Client: How does this 82-residue minibinder sit on its target, a DUF6879 domain-containing protein from Streptomyces?

Target: MHLDGDQWTAFFGSFEREAFRLETLPAYSMEGEEEEFETFQATGKLELPEDDPWLVKVRSFRDSGRRIRRVHVVTRPLSDYLRYEFAAYRYNVEAGEDVRILDLTDRENPGLPDRDFWLFDSSKVVAMNYRSDGTQISRDLLEVPDLNQYRQWKELALSLSVPFSEYGAD

Starting design: SFRENFERVLDRLEKAAKGKLSPEAERALEAARAIVKDLSSSKFAELNKTLRQLGAAAPPSVRGDFRRHVGRFIRSIAFEQR

Here is the predicted structure of the unmutated complex.
Amino acid sequence: MHLDGDQWTAFFGSFEREAFRLETLPAYSMEGEEEEFETFQATGKLELPEDDPWLVKVRSFRDSGRRIRRVHVVTRPLSDYLRYEFAAYRYNVEAGEDVRILDLTDRENPGLPDRDFWLFDSSKVVAMNYRSDGTQISRDLLEVPDLNQYRQWKELALSLSVPFSEYGAD
Amino acid sequence: SFRENFERVLDRLEKAAKGKLSPEAERALEAARAIVKDLSSSKFAELNKTLRQLGAAAPPSVRGDFRRHVGRFIRSIAFEQR
Repeated sequence: MHLDGDQWTAFFGSFEREAFRLETLPAYSMEGEEEEFETFQATGKLELPEDDPWLVKVRSFRDSGRRIRRVHVVTRPLSDYLRYEFAAYRYNVEAGEDVRILDLTDRENPGLPDRDFWLFDSSKVVAMNYRSDGTQISRDLLEVPDLNQYRQWKELALSLSVPFSEYGAD
Repeated sequence: SFRENFERVLDRLEKAAKGKLSPEAERALEAARAIVKDLSSSKFAELNKTLRQLGAAAPPSVRGDFRRHVGRFIRSIAFEQR
């Protein structure tokens, strides 16, 4: 089932215990980020306001005892987009998001998929689909996911990644 | 809330314009308000187009301020949606 923006926002906010995201792309081409991204490229700086809607949402999850986790699989050299995204991750971590990096530059992929997904409460899977250029195609709630496979991918990604705060992002 | 913050930015632009927006800018403002009430991934590109039209049509006194605030909100929307 495709989830549009409002359906996605409502679905995303409904998990009870844990939301886990696997991110696999070196860049995401999201319409509207251009001006902020260009500013970062010019200045090397990204300062998010305290009332940034995502940070407010992350703090709300933390304050209600819910966990939000993200593993970003990367290969060096980091793209300009990843450097921009990593500048934001410091705020995400401070707000309570468990942000982790799995650097595959000098190792083989340990069996992780080359697709992005969210796993909610280890029981619901939303496939996050992108074209090769990083433009988003869809968000698909899977009706009959192979839950054992997705749970194994989550555990593998978490076990092999390092916390963002310990990763040399420069 | 996320929607409330965006509606607030549109309200500030409308107030600063003091009823002097062109017919094209008035239509863009109305479209932006409708899209914000039903924000979705399928409307993200349409919202971006509408906000660029408003930025170009905004009174000079608020144009830079508008673009700065909108850029922040658009980034946050994009991050949640991806």

Consultant: Mainly through helix 4 and the tail. Binder F79 rests against target W54, R70 and Y89, binder E80 pairs with target K57, and the terminal R82 forms salt bridges with target E23 and E85. All structures and binding effects here are predictions and may be mistaken. Each round edits the template, meaning the best binder so far, and is judged against it.

Client: What do F44M, F79R and R82A do?

Consultant: This variant is expected to be a weaker binder. It has no reliable pose. F44 only grazes target E31 in the template, so losing the F79 ring or the R82 salt bridges seems the likelier cause.

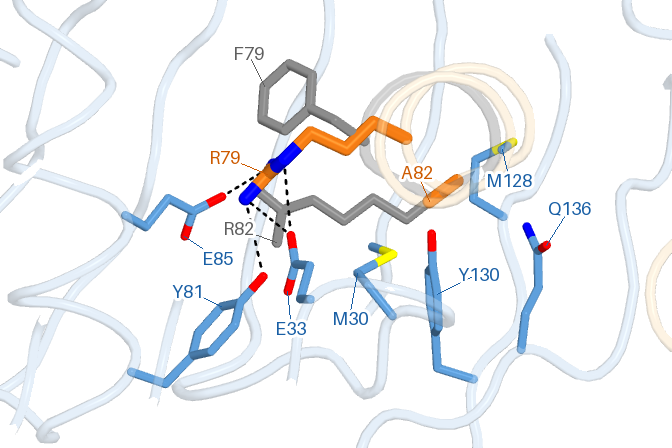
R82A and F79R near target M30, E85 and Y130, with old side chains gray, new ones orange and target residues blue. The close-ups each come from a single predicted structure, whose polar contacts are dashed; only those that persist from model to model count as bonds in the text.

Client: And L39R?

Consultant: It too is expected to be a weaker binder. L39, in a loop, hardly reaches target D6, and the variant cannot be placed with confidence, so the contacts offer no explanation.

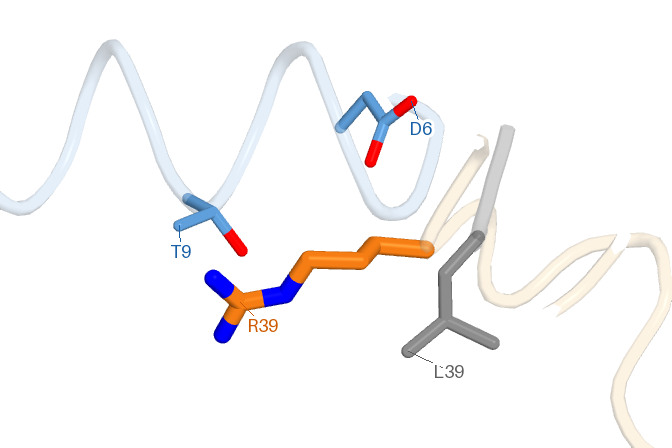
L39R near target D6 and T9, with the variant laid onto the earlier design's pose.

Client: What about R68L, R72A and S76A?

Consultant: Together they are expected to make a much stronger binder, which becomes the template. In helix 4, L68 lies against target E47 and P49, where R68 had no steady partner. A72 gives up a salt bridge to target E36 but still touches P49, and A76 loses serine's hydrogen bonds while fitting against target P53 and W54. This proline-containing stretch may prefer nonpolar partners, though no single edit can take the credit.

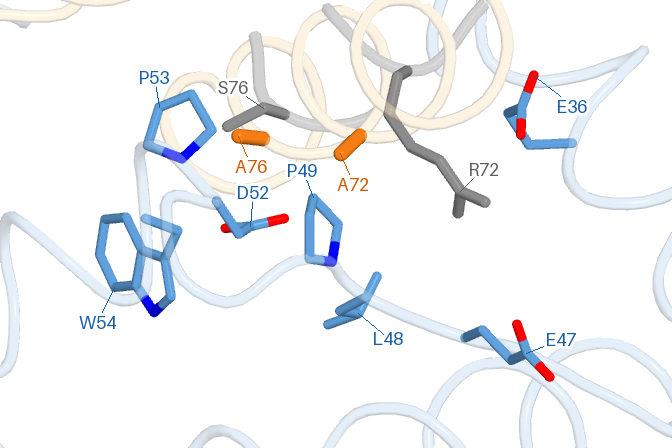
R72A and S76A beside target E36, P49, D52, P53 and W54.

Client: How does R12A compare?

Consultant: It is expected to be an equally strong binder, so the template stays. Helix 1 loses a salt bridge to target D51, which apparently adds little.

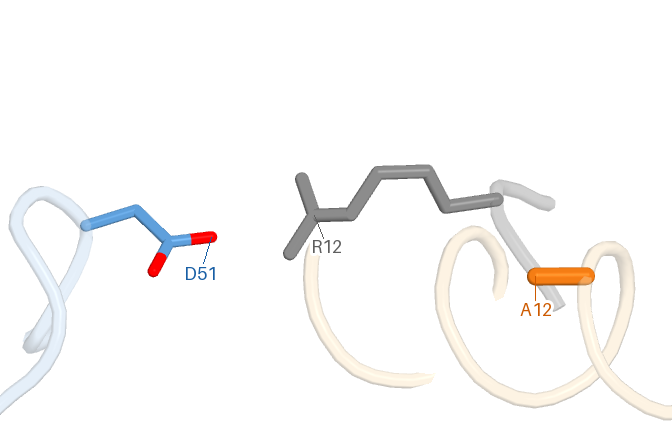
R12A beside target D51.

Client: And F2M, S41H and R82Y?

Consultant: A much weaker binder is expected, with no dependable pose. In the template, F2 touches target P53, S41 meets target G5 and D6, and R82 holds its salt bridges. Tyrosine cannot supply that charge, but any of the edits could contribute.

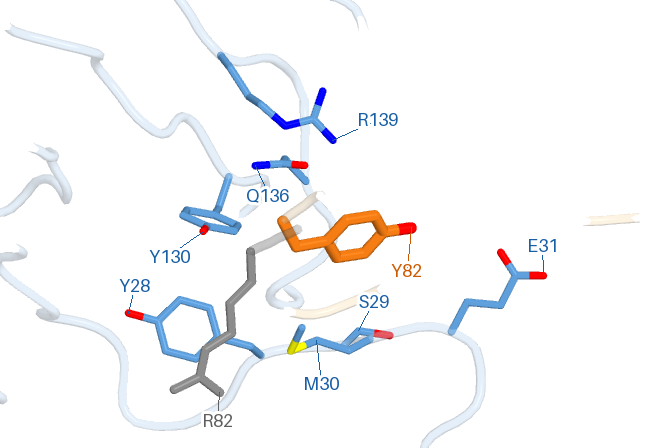
R82Y among target Y28, M30, Y130 and Q136.

Client: What happens with R75V, A76F and Q81Y?

Consultant: The result is expected to be a much weaker binder, and it sits differently. Binder positions 75 and 76 leave target L48, Y84, P53 and W54 for E155 and L156, while Y81 keeps none of glutamine's hydrogen bonds. Phenylalanine may be too bulky for the original site.

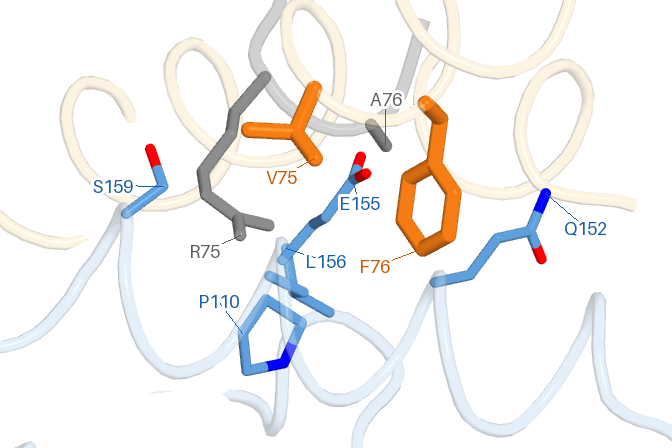
R75V and A76F near target E155 and L156, with the old binder laid onto the new pose.

Client: What about F2L, N48E and F79V?

Consultant: This is expected to be a comparable binder, and the template is unchanged. V79 keeps target W54 but loses R70 and Y89, and E48 approaches the like charge of target E34. Meanwhile L2 reaches beyond target P53 to W54 and K57, and helix 1 gains other contacts, so gains may offset losses.

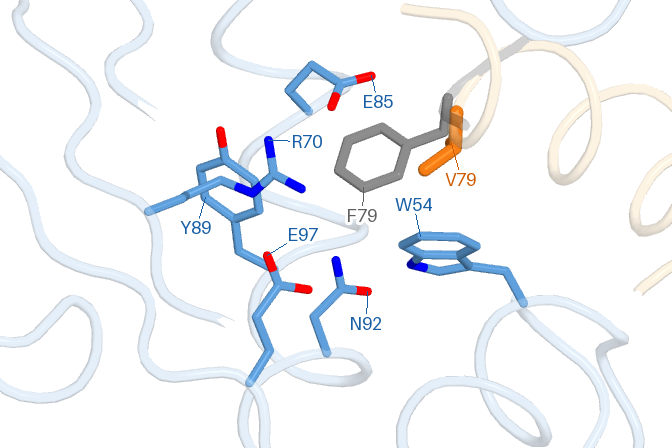
F79V beside target W54, R70 and Y89.

Client: And F2I alone?

Consultant: That is expected to be a weaker binder. Position 2 loses its hold on target P53, and binder R52 leaves target E35. Isoleucine branches close to the backbone and may lack the reach of phenylalanine or leucine.

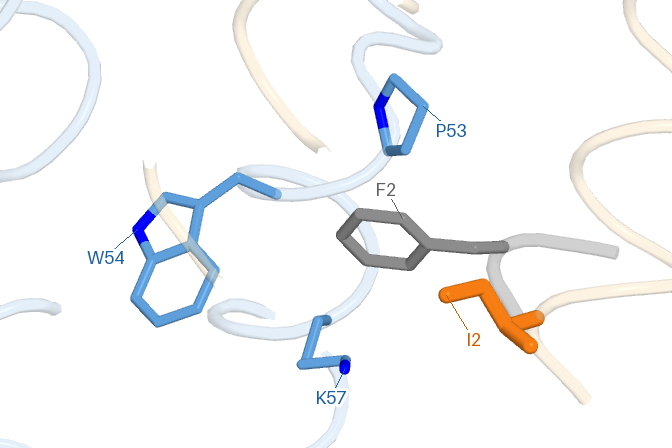
F2I near target P53, W54 and K57.

Client: What does R82N do?

Consultant: It is expected to give a much weaker binder, with no trustworthy pose. Asparagine is short and neutral, so it probably cannot replace arginine's reach to target E23 and E85.

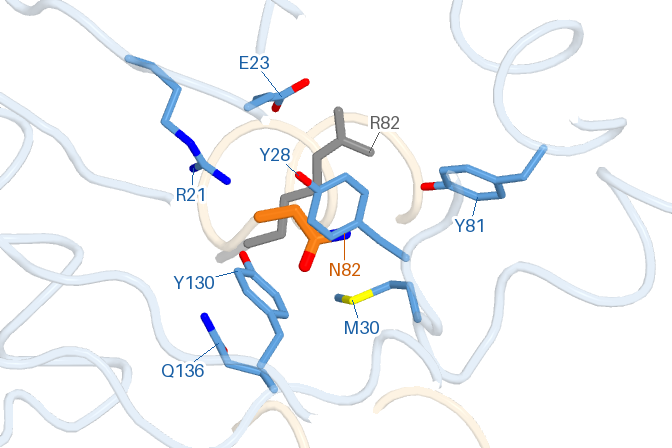
R82N among target R21, E23, Y28 and Y130.

Client: How about I74W?

Consultant: This one is expected to be a stronger binder and becomes the template. Isoleucine touches only target G32, whereas tryptophan covers E31 too, and binder N48 gains hydrogen bonds to target E31 and E34. The broad ring plausibly helps seat the binder against this loop.

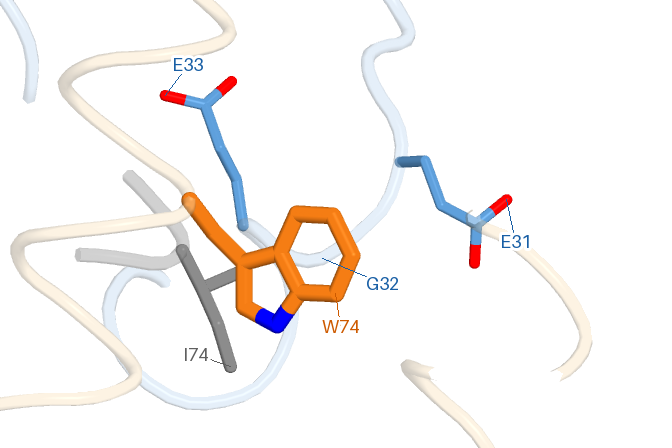
I74W beside target E31, G32 and E33.

Client: And R82F?

Consultant: A weaker binder is expected. The backbone still hydrogen-bonds to target R21 and Y130, and the ring meets target M30 and Q136, but the salt bridges disappear. Nonpolar contact seems a poor substitute for them.

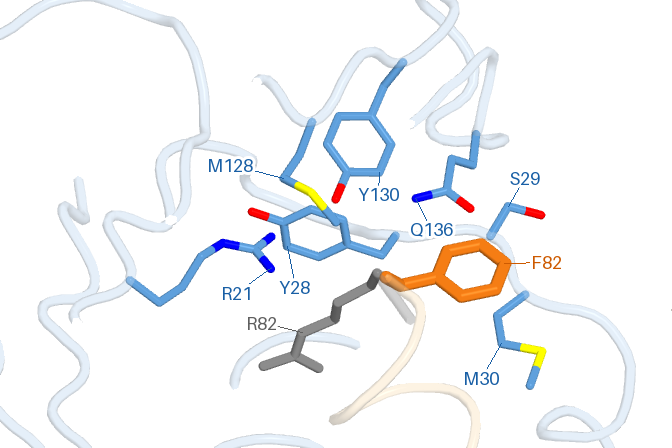
R82F among target R21, M30, Y130 and Q136.

Client: What comes of R75K, E80Y and R82V?

Consultant: The combination is expected to be a much weaker binder. In this template, R75 pairs with target E36 and D52, which lysine merely brushes. Y80 lies against target W8, T9, F12 and K57 without glutamate's salt bridge, and V82 keeps its backbone bonds but loses target E23 and E85. Shedding charge pairs at all these sites probably adds up.

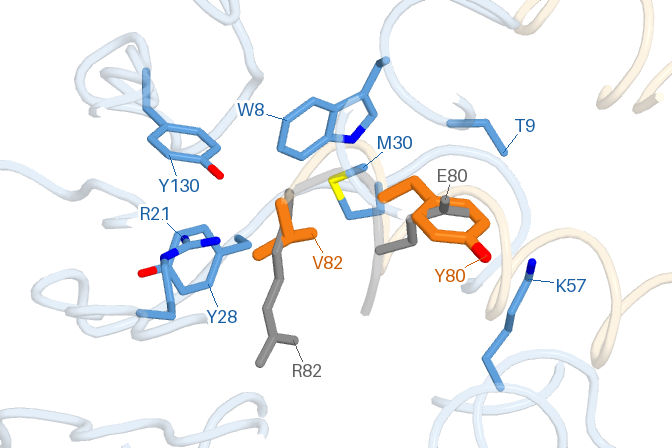
R82V and E80Y near target W8, Y28, M30 and K57.

Client: And G71H, R75H and A76V?

Consultant: Again, a much weaker binder is expected. H71 adds a hydrogen bond to target Y84, and V76 still touches target P53 and W54, but H75 trades its salt bridges for a hydrogen bond to target D52. Lost charge or crowding at 76 could be responsible; this round cannot separate them.

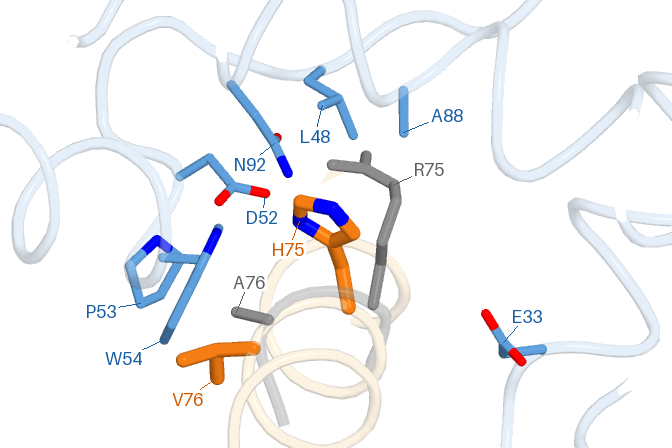
R75H and A76V beside target L48, D52, P53 and W54.

Client: What about S40D, G71R and E80Q?

Consultant: This variant is expected to be a similarly strong binder, so it is not carried forward. R71 gains a salt bridge to target E35, while D40 sits near the like charge of target D4. Q80 replaces the salt bridge to target K57 with a hydrogen bond. These effects may cancel.

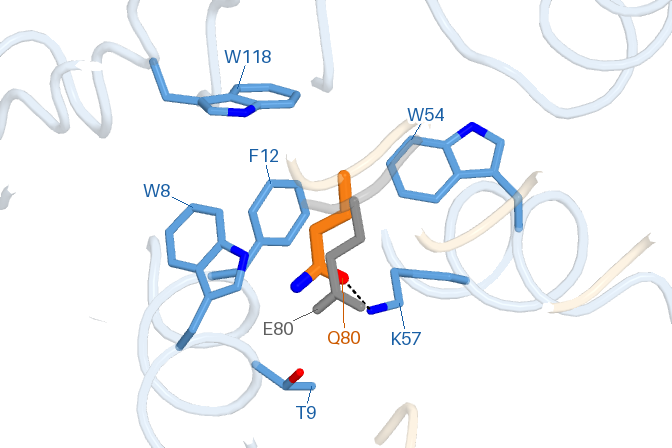
E80Q among target W8, F12, W54, K57 and W118.

Client: How does R82D fare?

Consultant: It is expected to be a weaker binder. Aspartate keeps the backbone bonds and adds a hydrogen bond to target Y130, but cannot pair with target E23 or E85. Charge alone does not explain why the drop is smaller than with asparagine, though the templates differ.

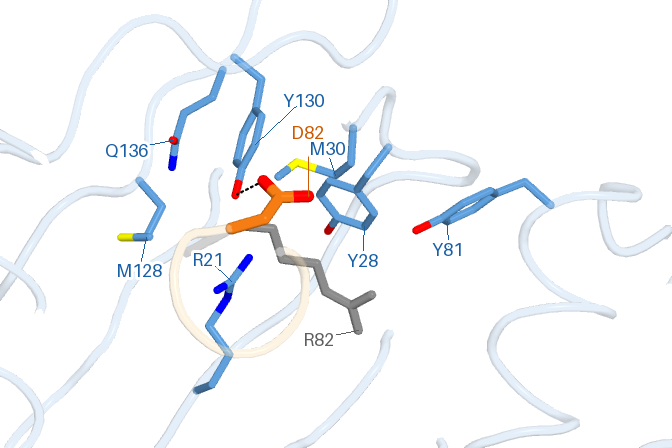
R82D among target R21, Y28, M30 and Y130.

Client: And S41E, N48D and F73V?

Consultant: These are expected to yield a stronger binder, the new template. In helix 3, E41 stays against target G5 and adds a salt bridge to target R139. D48 loses asparagine's hydrogen bonds and sits near the target's acidic E31, while V73 in helix 4 keeps little of the contact with target P53. E41 looks the likeliest source of the gain, but no variant isolates it.

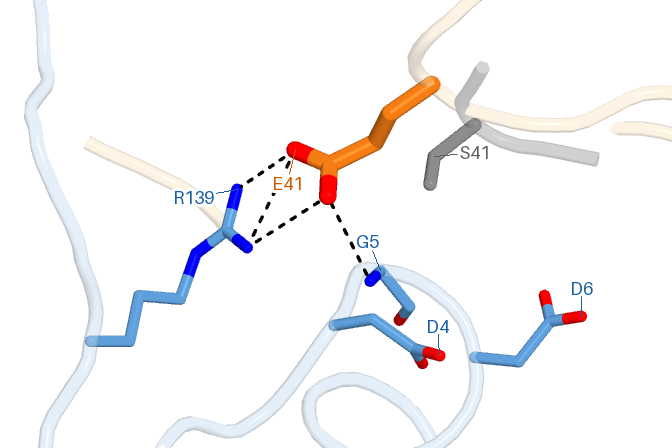
S41E beside target G5, D6 and R139.

Client: What does F79L change?

Consultant: It is expected to be neither a stronger nor a weaker binder, and the template keeps F79. Leucine loses target A88, Y89 and N92 but retains W54 and the backbone bond to R70, suggesting that those matter more than an aromatic ring.

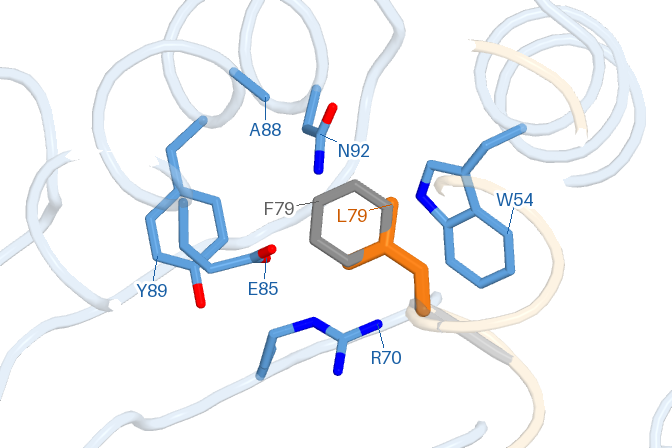
F79L among target W54, R70, A88, Y89 and N92.

Client: And A72M?

Consultant: That edit is expected to make a weaker binder. Methionine extends beyond target P49 to D51, D52 and P53, but binder L68 loses target E47 and L48, and binder H69 loses P49. The larger side chain may lift its neighbours away.

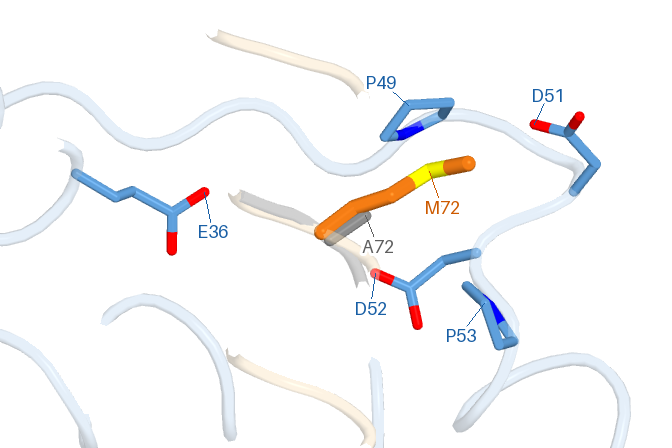
A72M beside target P49, D51, D52 and P53.

Client: Which design ranks best overall?

Consultant: The one carrying S41E, N48D, R68L, R72A, F73V, I74W and S76A. It has a confidently predicted interface and is expected to be a much stronger binder than the start.

Its sequence is: SFRENFERVLDRLEKAAKGKLSPEAERALEAARAIVKDLSESKFAELDKTLRQLGAAAPPSVRGDFRLHVGAVWRAIAFEQR

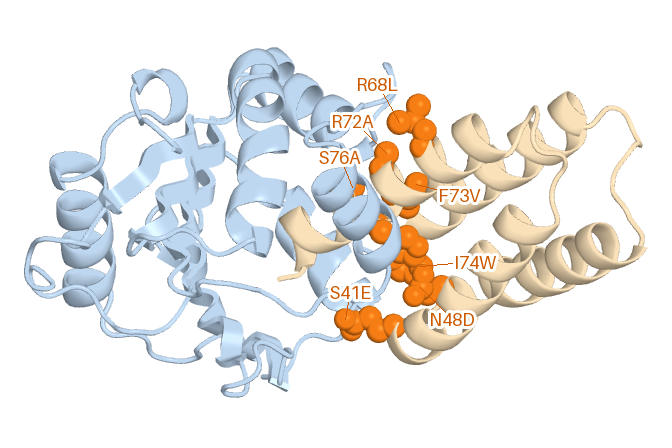
The whole final complex, target pale blue and binder pale orange, with side chains that differ from the start as orange spheres.

Client: So what does this target want from a binder?

Consultant: The predictions most clearly favor arginine at binder position 82, reaching target E23 and E85. Along helix 4 they favor leucine at 68 and alanines at 72 and 76 against the target stretch from E47 to W54, tryptophan at 74 over target E31 and G32, and arginine at 75 for target E36 and D52. Position 79 accepts phenylalanine or leucine against target W54. The target's K57 appears to suit glutamate or glutamine at 80, and its R139 glutamine at 81 and glutamate at 41. Support for 41, 68, 75, 76, 80 and 81 comes only from combined edits.

The predictions argue against replacing binder R82, placing isoleucine at 2 or arginine at 39, and adding bulk at 72 or, less certainly, 76.